Designing a minibinder for a Mucilaginibacter Crp/Fnr regulator

The binder covers a mostly helical surface of its target, a putative Crp/Fnr family transcriptional regulator from Mucilaginibacter. Aromatic and aliphatic side chains fill the middle of this patch, with polar and charged ones around it. All structures and binding effects here come from computation, and none is an experimental finding.

Target sequence: MSVAPLLHYLSELHDLSGPFTAELSISLHTERYKAHQIIVGEGQIENRLWFMSSGFARCYFLNEDGSEQTIRFWLPGDFIFSYQGYWKTPSDVYIEILDSSELLSLTYKKLDVLLKDFPETKVFTRAIILKQWRKDFRRTTLNALHSEERYRLLRKESPLVFKHAPLRMIASYLEMSRESLSRLISKEGN

Starting binder: MSRRERRRERRERRRQREEQAFVTRLFPRAVAGKITEAQRERVKRILKRYNLDLILDVFEEEFD

Predicted structure:
């Protein structure tokens, strides 16, 4: 039930008032998940965002042939939300827990209360939304590269993904075969 | 619910999905300075249509 990691993250963006901190703390819920749990499924309408205090997660969708396409990973310190959830429309993706995780959730209804009552809330939401937009752009530029360069850039920028994700999911994310990825990893290890 | 109402609801959901895809695709491109003025105005109209004030405020502060 610790909100301290989230409060630390927010304090680096803007000073935290006592009243805001108190209201945020009572508005958050702790959610605990084990590996392999699906917290959002395709067609589900989610009503909340999450902050990852600990753990590891991914976002994926299913191709028509049933294969998985991984499009995003989340690490501690990341916010988990989708535009569909904010729009109150069905999800077109799955969100899967990959390691035992502790999440802090905030409903969009409670977020609206914070936005109304505390001006610093806009500073936080702006930073979070812009960070997500920048990550999505980096993903797009990654996909424009040849496969070996996609590997090298991901390895450099997100080494913890390689530490925590199964090879199959990393290969899916890089849009290459598991065998090709395994060869690239082996080359680098010597 | 009548057949006519179900058809209207399906059309509205399709429109919403298409508009969501449009703005979602454009947000990261806006960060890179790679959208036109016409695209920027269309994003703002869509965000206003669906009352997405939080995202609209961020978009306007960053790109207007």
């Amino acid at each position: 039930m610790s909100v301290a990691p989230l409060l630390h993250y927010l304090s680096e963006l803007h000073d935290l008032s006592g009243p805001f901190t108190a209201e945020l703390s009572i508005s958050l819920h702790t959610e605990r998940y084990k590996a392999h749990q699906i917290i959002v499924g395709e067609g589900q309408i989610e009503n909340r965002l999450w902050f990852m205090s600990s753990g590891f997660a991914r976002c994926y969708f299913l191709n028509e042939d049933g294969s998985e396409q991984t499009i995003r990973f989340w690490l501690p310190g990341d916010f988990i939300f989708s535009y569909q959830g904010y729009w109150k429309t069905p999800s077109d993706v799955y969100i899967e827990i990959l390691d035992s995780s502790e999440l802090l959730s905030l409903t969009y209804k409670k977020l609206d209360v914070l936005l109304k009552d505390f001006p610093e809330t806009k500073v936080f939401t702006r930073a979070i939304i812009l960070k997500q937009w920048r990550k999505d752009f980096r993903r797009t530029t990654l996909n424009a590269l040849h496969s070996e360069e996609r590997y090298r850039l991901l390895r450099k920028e997100s080494p913890l993904v390689f530490k925590h994700a199964p090879l199959r999911m990393i290969a899916s994310y890089l849009e290459m075969s598991r065998e090709s990825l395994s060869r690239l990893i082996s080359k680098e290890g010597n | 619910m009548s057949r006519r109402e179900r058809r209207r609801e399906r059309r509205e959901r399709r429109r919403q999905r298409e508009e969501q895809a449009f703005v979602t695709r454009l947000f990261p491109r806006a960060v890179a300075g790679k959208i036109t003025e016409a695209q920027r105005e269309r994003v703002k109209r869509i965000l206003k249509r669906y009352n997405l004030d939080l995202i609209l405020d961020v978009f306007e502060e960053e790109f207007d």

The binder has three helices and 64 residues, so any higher residue number belongs to the target. Each mutant is made from the best design so far, the template, and compared with it.

What does L52E+V58Q+F59Y+E62A do? Binder L52 rests on target Y86 and W87, V58 on R126, I129, L130 and W133, and F59 on W133, while E62 forms a salt bridge with R126.

Prediction: The mutant is severely damaging, and no reliable bound arrangement emerges. Putting polar groups against greasy surface while removing a salt bridge probably costs too much.

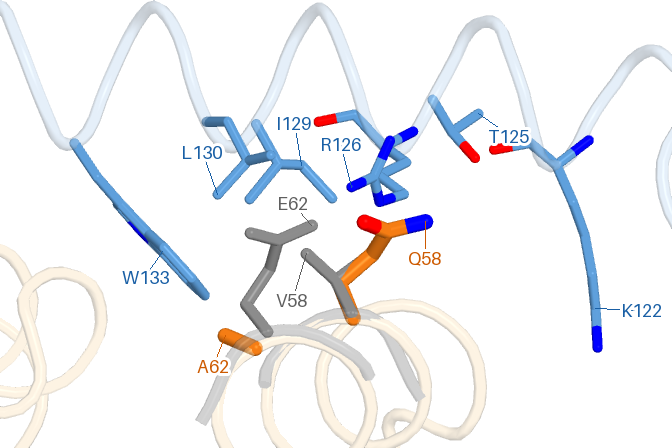
V58Q and E62A overlaid on the template's pose near target R126, I129, L130 and W133, with old side chains gray, new ones orange and target residues blue. The close-ups each come from a single predicted structure, whose polar contacts are dashed; the discussion ignores those that don't recur across predictions.

How does P28N+I46V+D53F+F59Y fare? P28 lies against target D136 and F137, and F59 against W133. I46 only grazes W87, as D53 does Y86.

Prediction: The damage is large, and the binder cannot be placed with confidence. F59Y appears in both mutants so far, making its added hydroxyl a suspect, but it never appears alone.

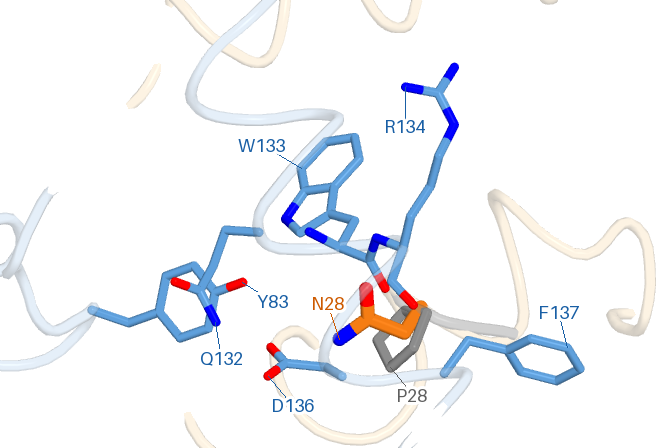
P28N overlaid on the template's pose near target W133, D136 and F137.

What about V31S+L52I+L54M? V31 touches target W133, and L52 touches Y86 and W87. L54 nestles among Y86, L115, T125 and I129, with its backbone hydrogen-bonded to Y86.

Prediction: This set is very damaging and leaves the binding mode uncertain. Serine gives up nonpolar contact, and the other edits may fit poorly despite remaining hydrophobic.

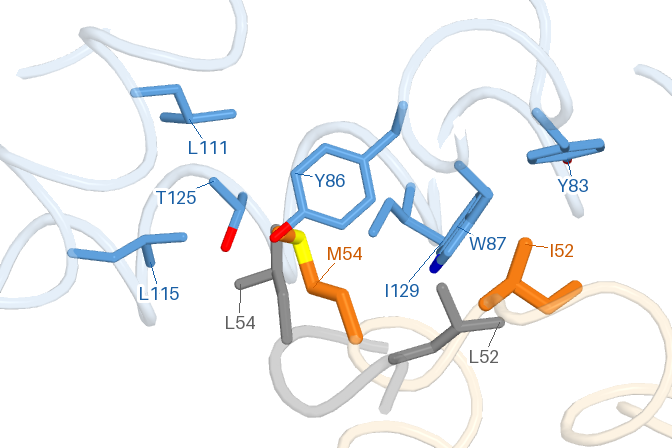
L54M and L52I beside target Y86, W87, L115 and I129.

And L52I+L54I+E62D? The same two leucines change, along with E62, which pairs with target R126 and touches L130.

Prediction: Heavy damage follows, with no dependable model of the complex. Isoleucine branches closer to the backbone than leucine and aspartate is shorter than glutamate, so shape and reach may matter even when the chemistry is conserved.

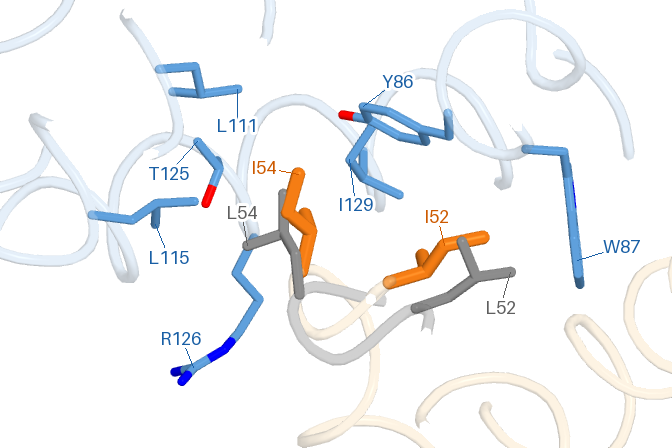
L54I and L52I beside target Y86, W87, L115 and I129.

Where does F27Q+L47E+L54Y lead? F27 lies on target Y83 and W133, L47 brushes W87, and L54 occupies its pocket beside Y86.

Prediction: It is strongly damaging, and no convincing pose is found. Tyrosine may overfill the pocket, while glutamine and glutamate bring polarity next to aromatic rings.

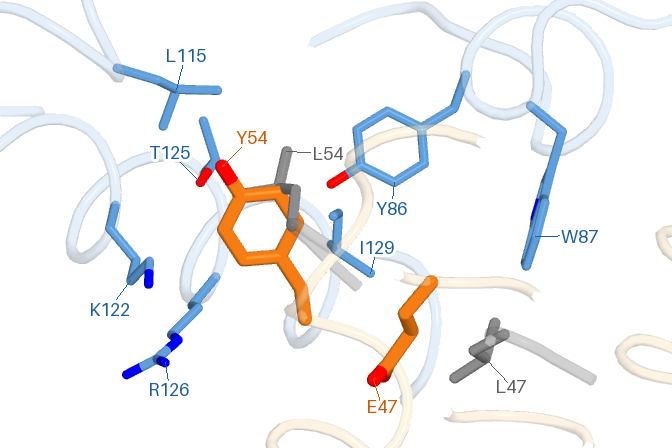
L54Y and L47E near target Y86, W87, L115 and I129.

What happens with Q20R+F27I+A32G+D53H? Q20 lies on target W87 and hydrogen-bonds to T89. F27 contacts Y83 and W133, A32 contacts F137, and D53 skims Y86.

Prediction: The combination is advantageous and becomes the template. R20 lies along Q84 and W87 and forms a salt bridge with D92, while I27 keeps the phenylalanine's partners. G32 and H53 make little contact. Elsewhere, binder V31 reaches F137 and I55 reaches Y83, although D57 loses its salt bridge to K122. Arginine's long stem and charged tip plausibly suit a ring with an acid beyond it, but the credit cannot be assigned to one edit.

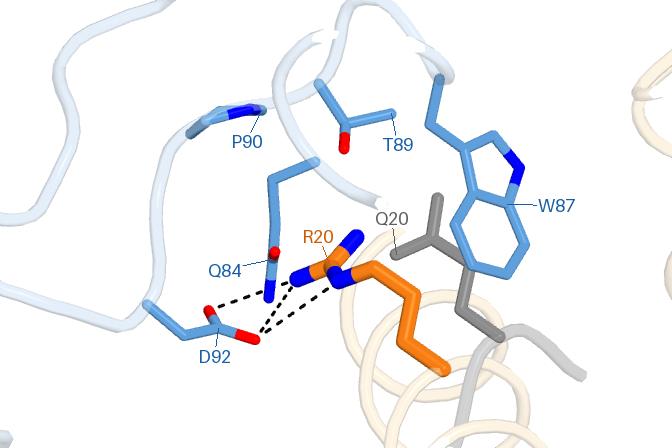
Q20R with target Q84, W87, T89 and D92.

How does R20V+V58I+E61D compare? R20 reaches target Q84, W87 and D92, V58 sits among R126, I129, L130 and W133, and E61 pairs with R126.

Prediction: The mutant is damaging. V20 still touches Q84 and W87 but cannot pair with D92. I58 keeps the same neighbours and D61 keeps the salt bridge, while binder P28 slips off F137 and I55 off Y83. The lost charge pair is a likely contributor.

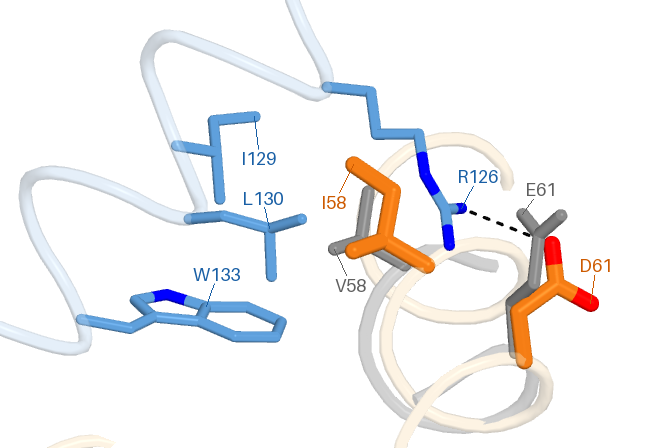
V58I and E61D with target R126, I129, L130 and W133.

What comes of R20L+Y50F+E61R+F63E? R20 and E61 bridge to target D92 and R126 respectively, Y50 leans on W87, and F63 leans on W133.

Prediction: These edits are highly damaging, leaving no trustworthy pose. Neither salt bridge can form as before, arginine at 61 would probably repel R126, and an acid is a poor cover for W133.

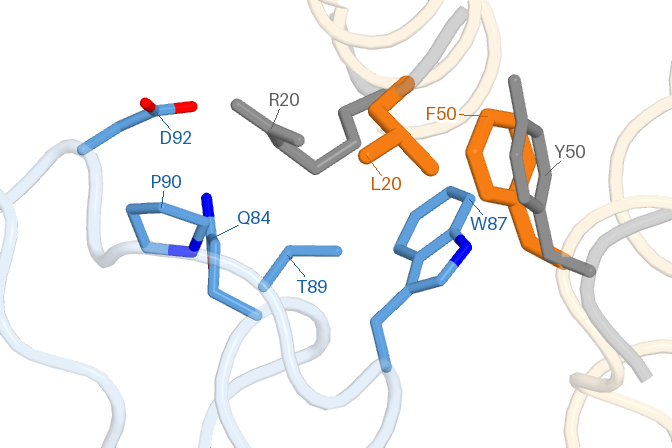
R20L and Y50F overlaid on the template's pose near target Q84, W87 and D92.

What is the effect of R20D+L54S+E61L? R20 and E61 again give up charged partners, target D92 and R126, and L54 is the residue tucked against L115, T125 and I129.

Prediction: The result is severely damaging, and the complex is not modelled with confidence. Aspartate would bring like charge toward D92, serine would leave the pocket underfilled, and leucine cannot pair with R126.

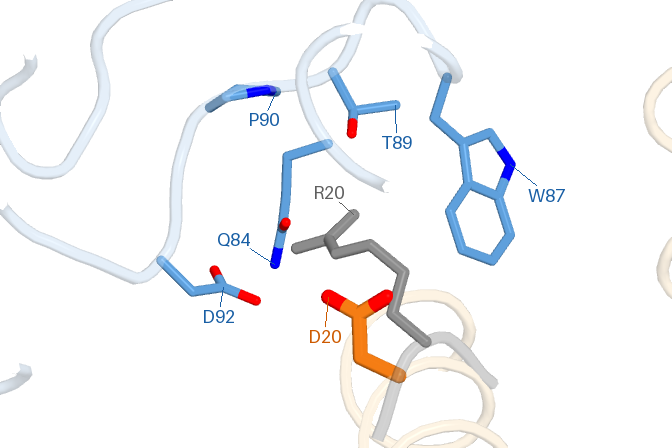
R20D overlaid on the template's pose near target W87, T89 and D92.

How about P28L+I55F+V58T+F59P? P28 meets target D136 and F137, and I55 meets Y83, Y86 and W133. V58 and F59 also lie on W133.

Prediction: Large damage results, with no well-defined bound position. Proline probably disrupts the third helix, while phenylalanine may crowd the aromatic cluster and threonine adds a hydroxyl to a greasy contact.

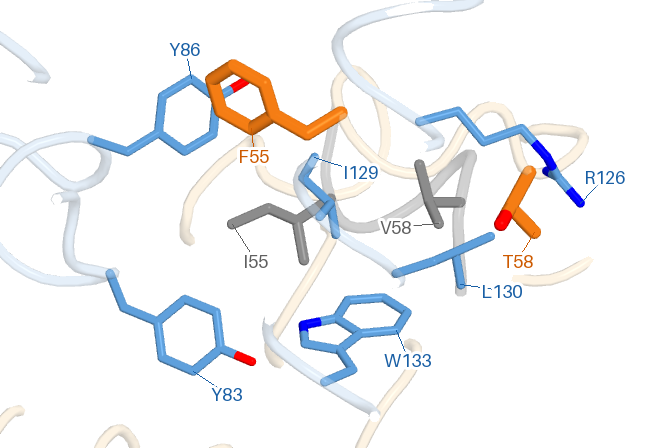
I55F and V58T overlaid on the template's pose near target Y83, Y86, I129 and W133.

What does Q16K+E19D+K48R bring? In the template, Q16 just brushes target T89 and E19 just brushes W87. K48 has no lasting contact with the target.

Prediction: This mutant is advantageous, and its edits are carried forward. K16 hydrogen-bonds to the backbone of W87 and lies against T89, while D19 and R48 remain peripheral. Binder R20 gains contact with Y83, T24 hydrogen-bonds to it, and L47 settles on W87, though I55 leaves Y83. Lysine's reach to the backbone may help seat the first helix, but its effect is not isolated.

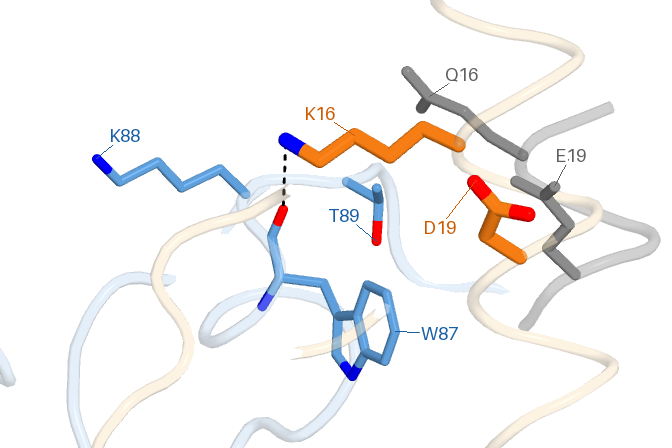
Q16K and E19D with target W87, K88 and T89.

Where does D19G+L52Y+E61W leave the design? D19 is at the fringe of target W87, L52 lies on Y86 and W87, and E61 pairs with R126.

Prediction: The mutant is very damaging. G19 has no steady contact, Y52 only skims W87, and W61 touches R126 without a salt bridge. Binder I55 regains Y83, but K16 loses its hold on W87 and T89, and R20 leaves Y83. Tyrosine may fit the leucine's space badly, and glycine may loosen the first helix.

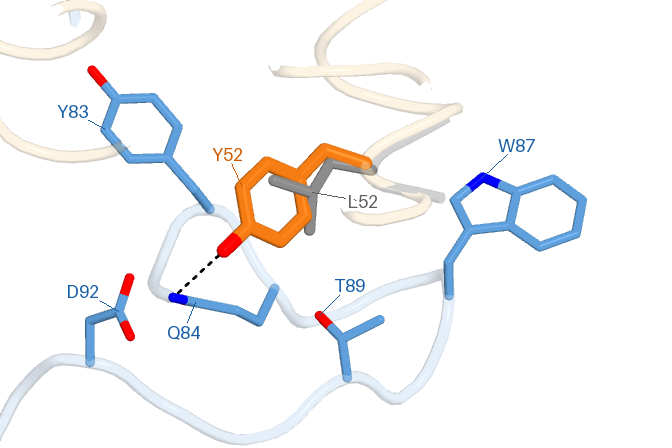
L52Y near target Y83, Q84 and W87, with the old binder overlaid on the new pose.

What follows from R20Y+L54E+I55A? R20 now lies along target Y83, Q84 and W87, hydrogen-bonds to T89 and the backbone of P90, and pairs with D92. L54 fills its pocket, and I55 touches Y86 and W133.

Prediction: The damage is severe, and no credible pose remains. Tyrosine is unlikely to reproduce arginine's polar network, glutamate would bury a charge, and alanine would leave a gap.

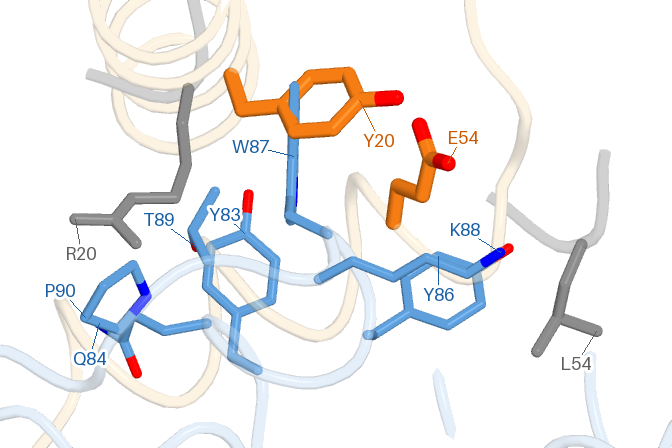
R20Y and L54E overlaid on the template's pose near target Y83, Y86, W87 and T89.

How does R20I+T24I+P28H perform? R20 holds the network just described, T24 hydrogen-bonds to target Y83, and P28 touches D136.

Prediction: It is strongly damaging. I20 touches W87 and T89, I24 touches Y83, and H28 stays on D136, but the hydrogen bonds and salt bridge at these positions are gone. Binder K16 adds contact with W87 and V31 with R134, while L47 leaves W87. Nonpolar contact apparently does not make up for the lost polar bonds.

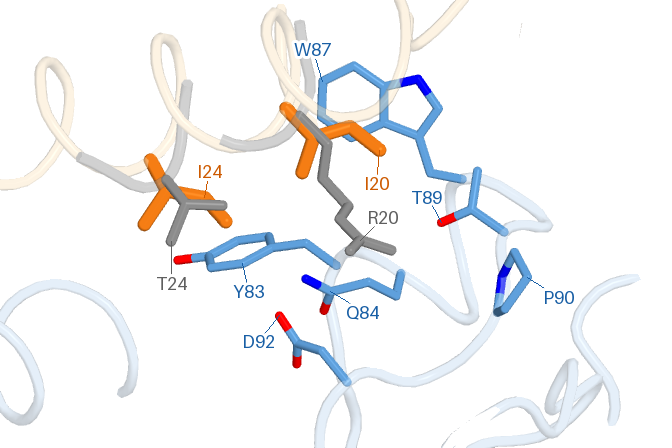
R20I and T24I with target Y83, W87, T89 and D92.

What do we expect from T24Q+P28V+I55L? T24 bonds to target Y83, P28 touches D136, and I55 lies on Y86 and W133.

Prediction: The set is advantageous and becomes the template. Q24 lies against Y83 and hydrogen-bonds to it through the backbone, V28 covers both D136 and F137, and L55 exchanges W133 for F81 and I129 while keeping Y86. Binder K16 and D19 settle on W87 and R20 adds a backbone bond to Y83, though L47 leaves W87. Leucine's shape may suit this recess, and compact valine may fit beside F137 better than the other residues tried at 28. Their separate contributions are unknown.

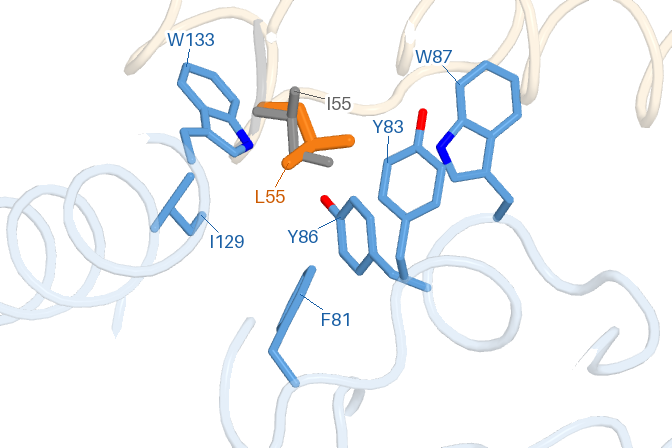
I55L with target F81, Y86, I129 and W133.

And what of D19Y+L55M+F59Q? D19 rests on target W87, L55 on F81, Y86 and I129, and F59 on W133.

Prediction: These edits are heavily damaging, and the binder's position becomes uncertain. Glutamine removes a ring from W133, methionine may fill the recess less snugly, and tyrosine may crowd W87.

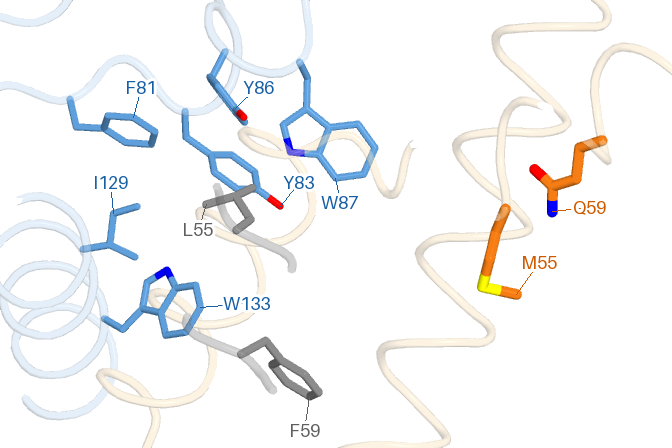
L55M and F59Q overlaid on the template's pose near target F81, Y86, I129 and W133.

The best design overall combines Q20R+F27I+A32G+D53H, Q16K+E19D+K48R and T24Q+P28V+I55L. It is predicted to bind far better than the start, with a confidently modelled interface in which binder H53 also hydrogen-bonds to target D112.

Final binder: MSRRERRRERRERRRKREDRAFVQRLIVRAVGGKITEAQRERVKRILRRYNLHLLLDVFEEEFD

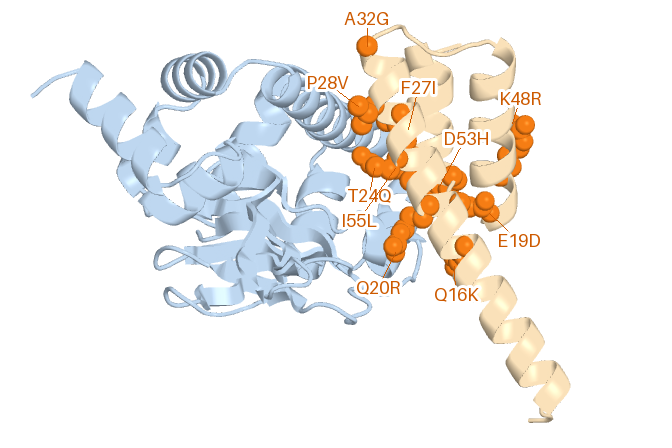
The final complex, with the target pale blue, the binder pale orange and side chains that differ from the start as orange spheres.

What, then, does this target want? The predictions favor a closely fitted hydrophobic centre. Binder leucines at 52, 54 and 55 surround target Y86, with L54 reaching L115, T125 and I129. Binder I27, V31, V58, F59 and F63 cover W133, V28 meets F137, and V23, I46 and Y50 lie on W87.

At the edges, the predictions favor long polar side chains: arginine at 20 for target D92 and T89, lysine at 16 for the W87 backbone, glutamine at 24 beside Y83, and glutamates at 61 and 62 for R126. They disfavor mutants that lose these salt bridges, put polar groups or proline into the centre, or reshape L52 and L54, even conservatively. Because every mutant combines several edits, these preferences are inferences from recurring patterns.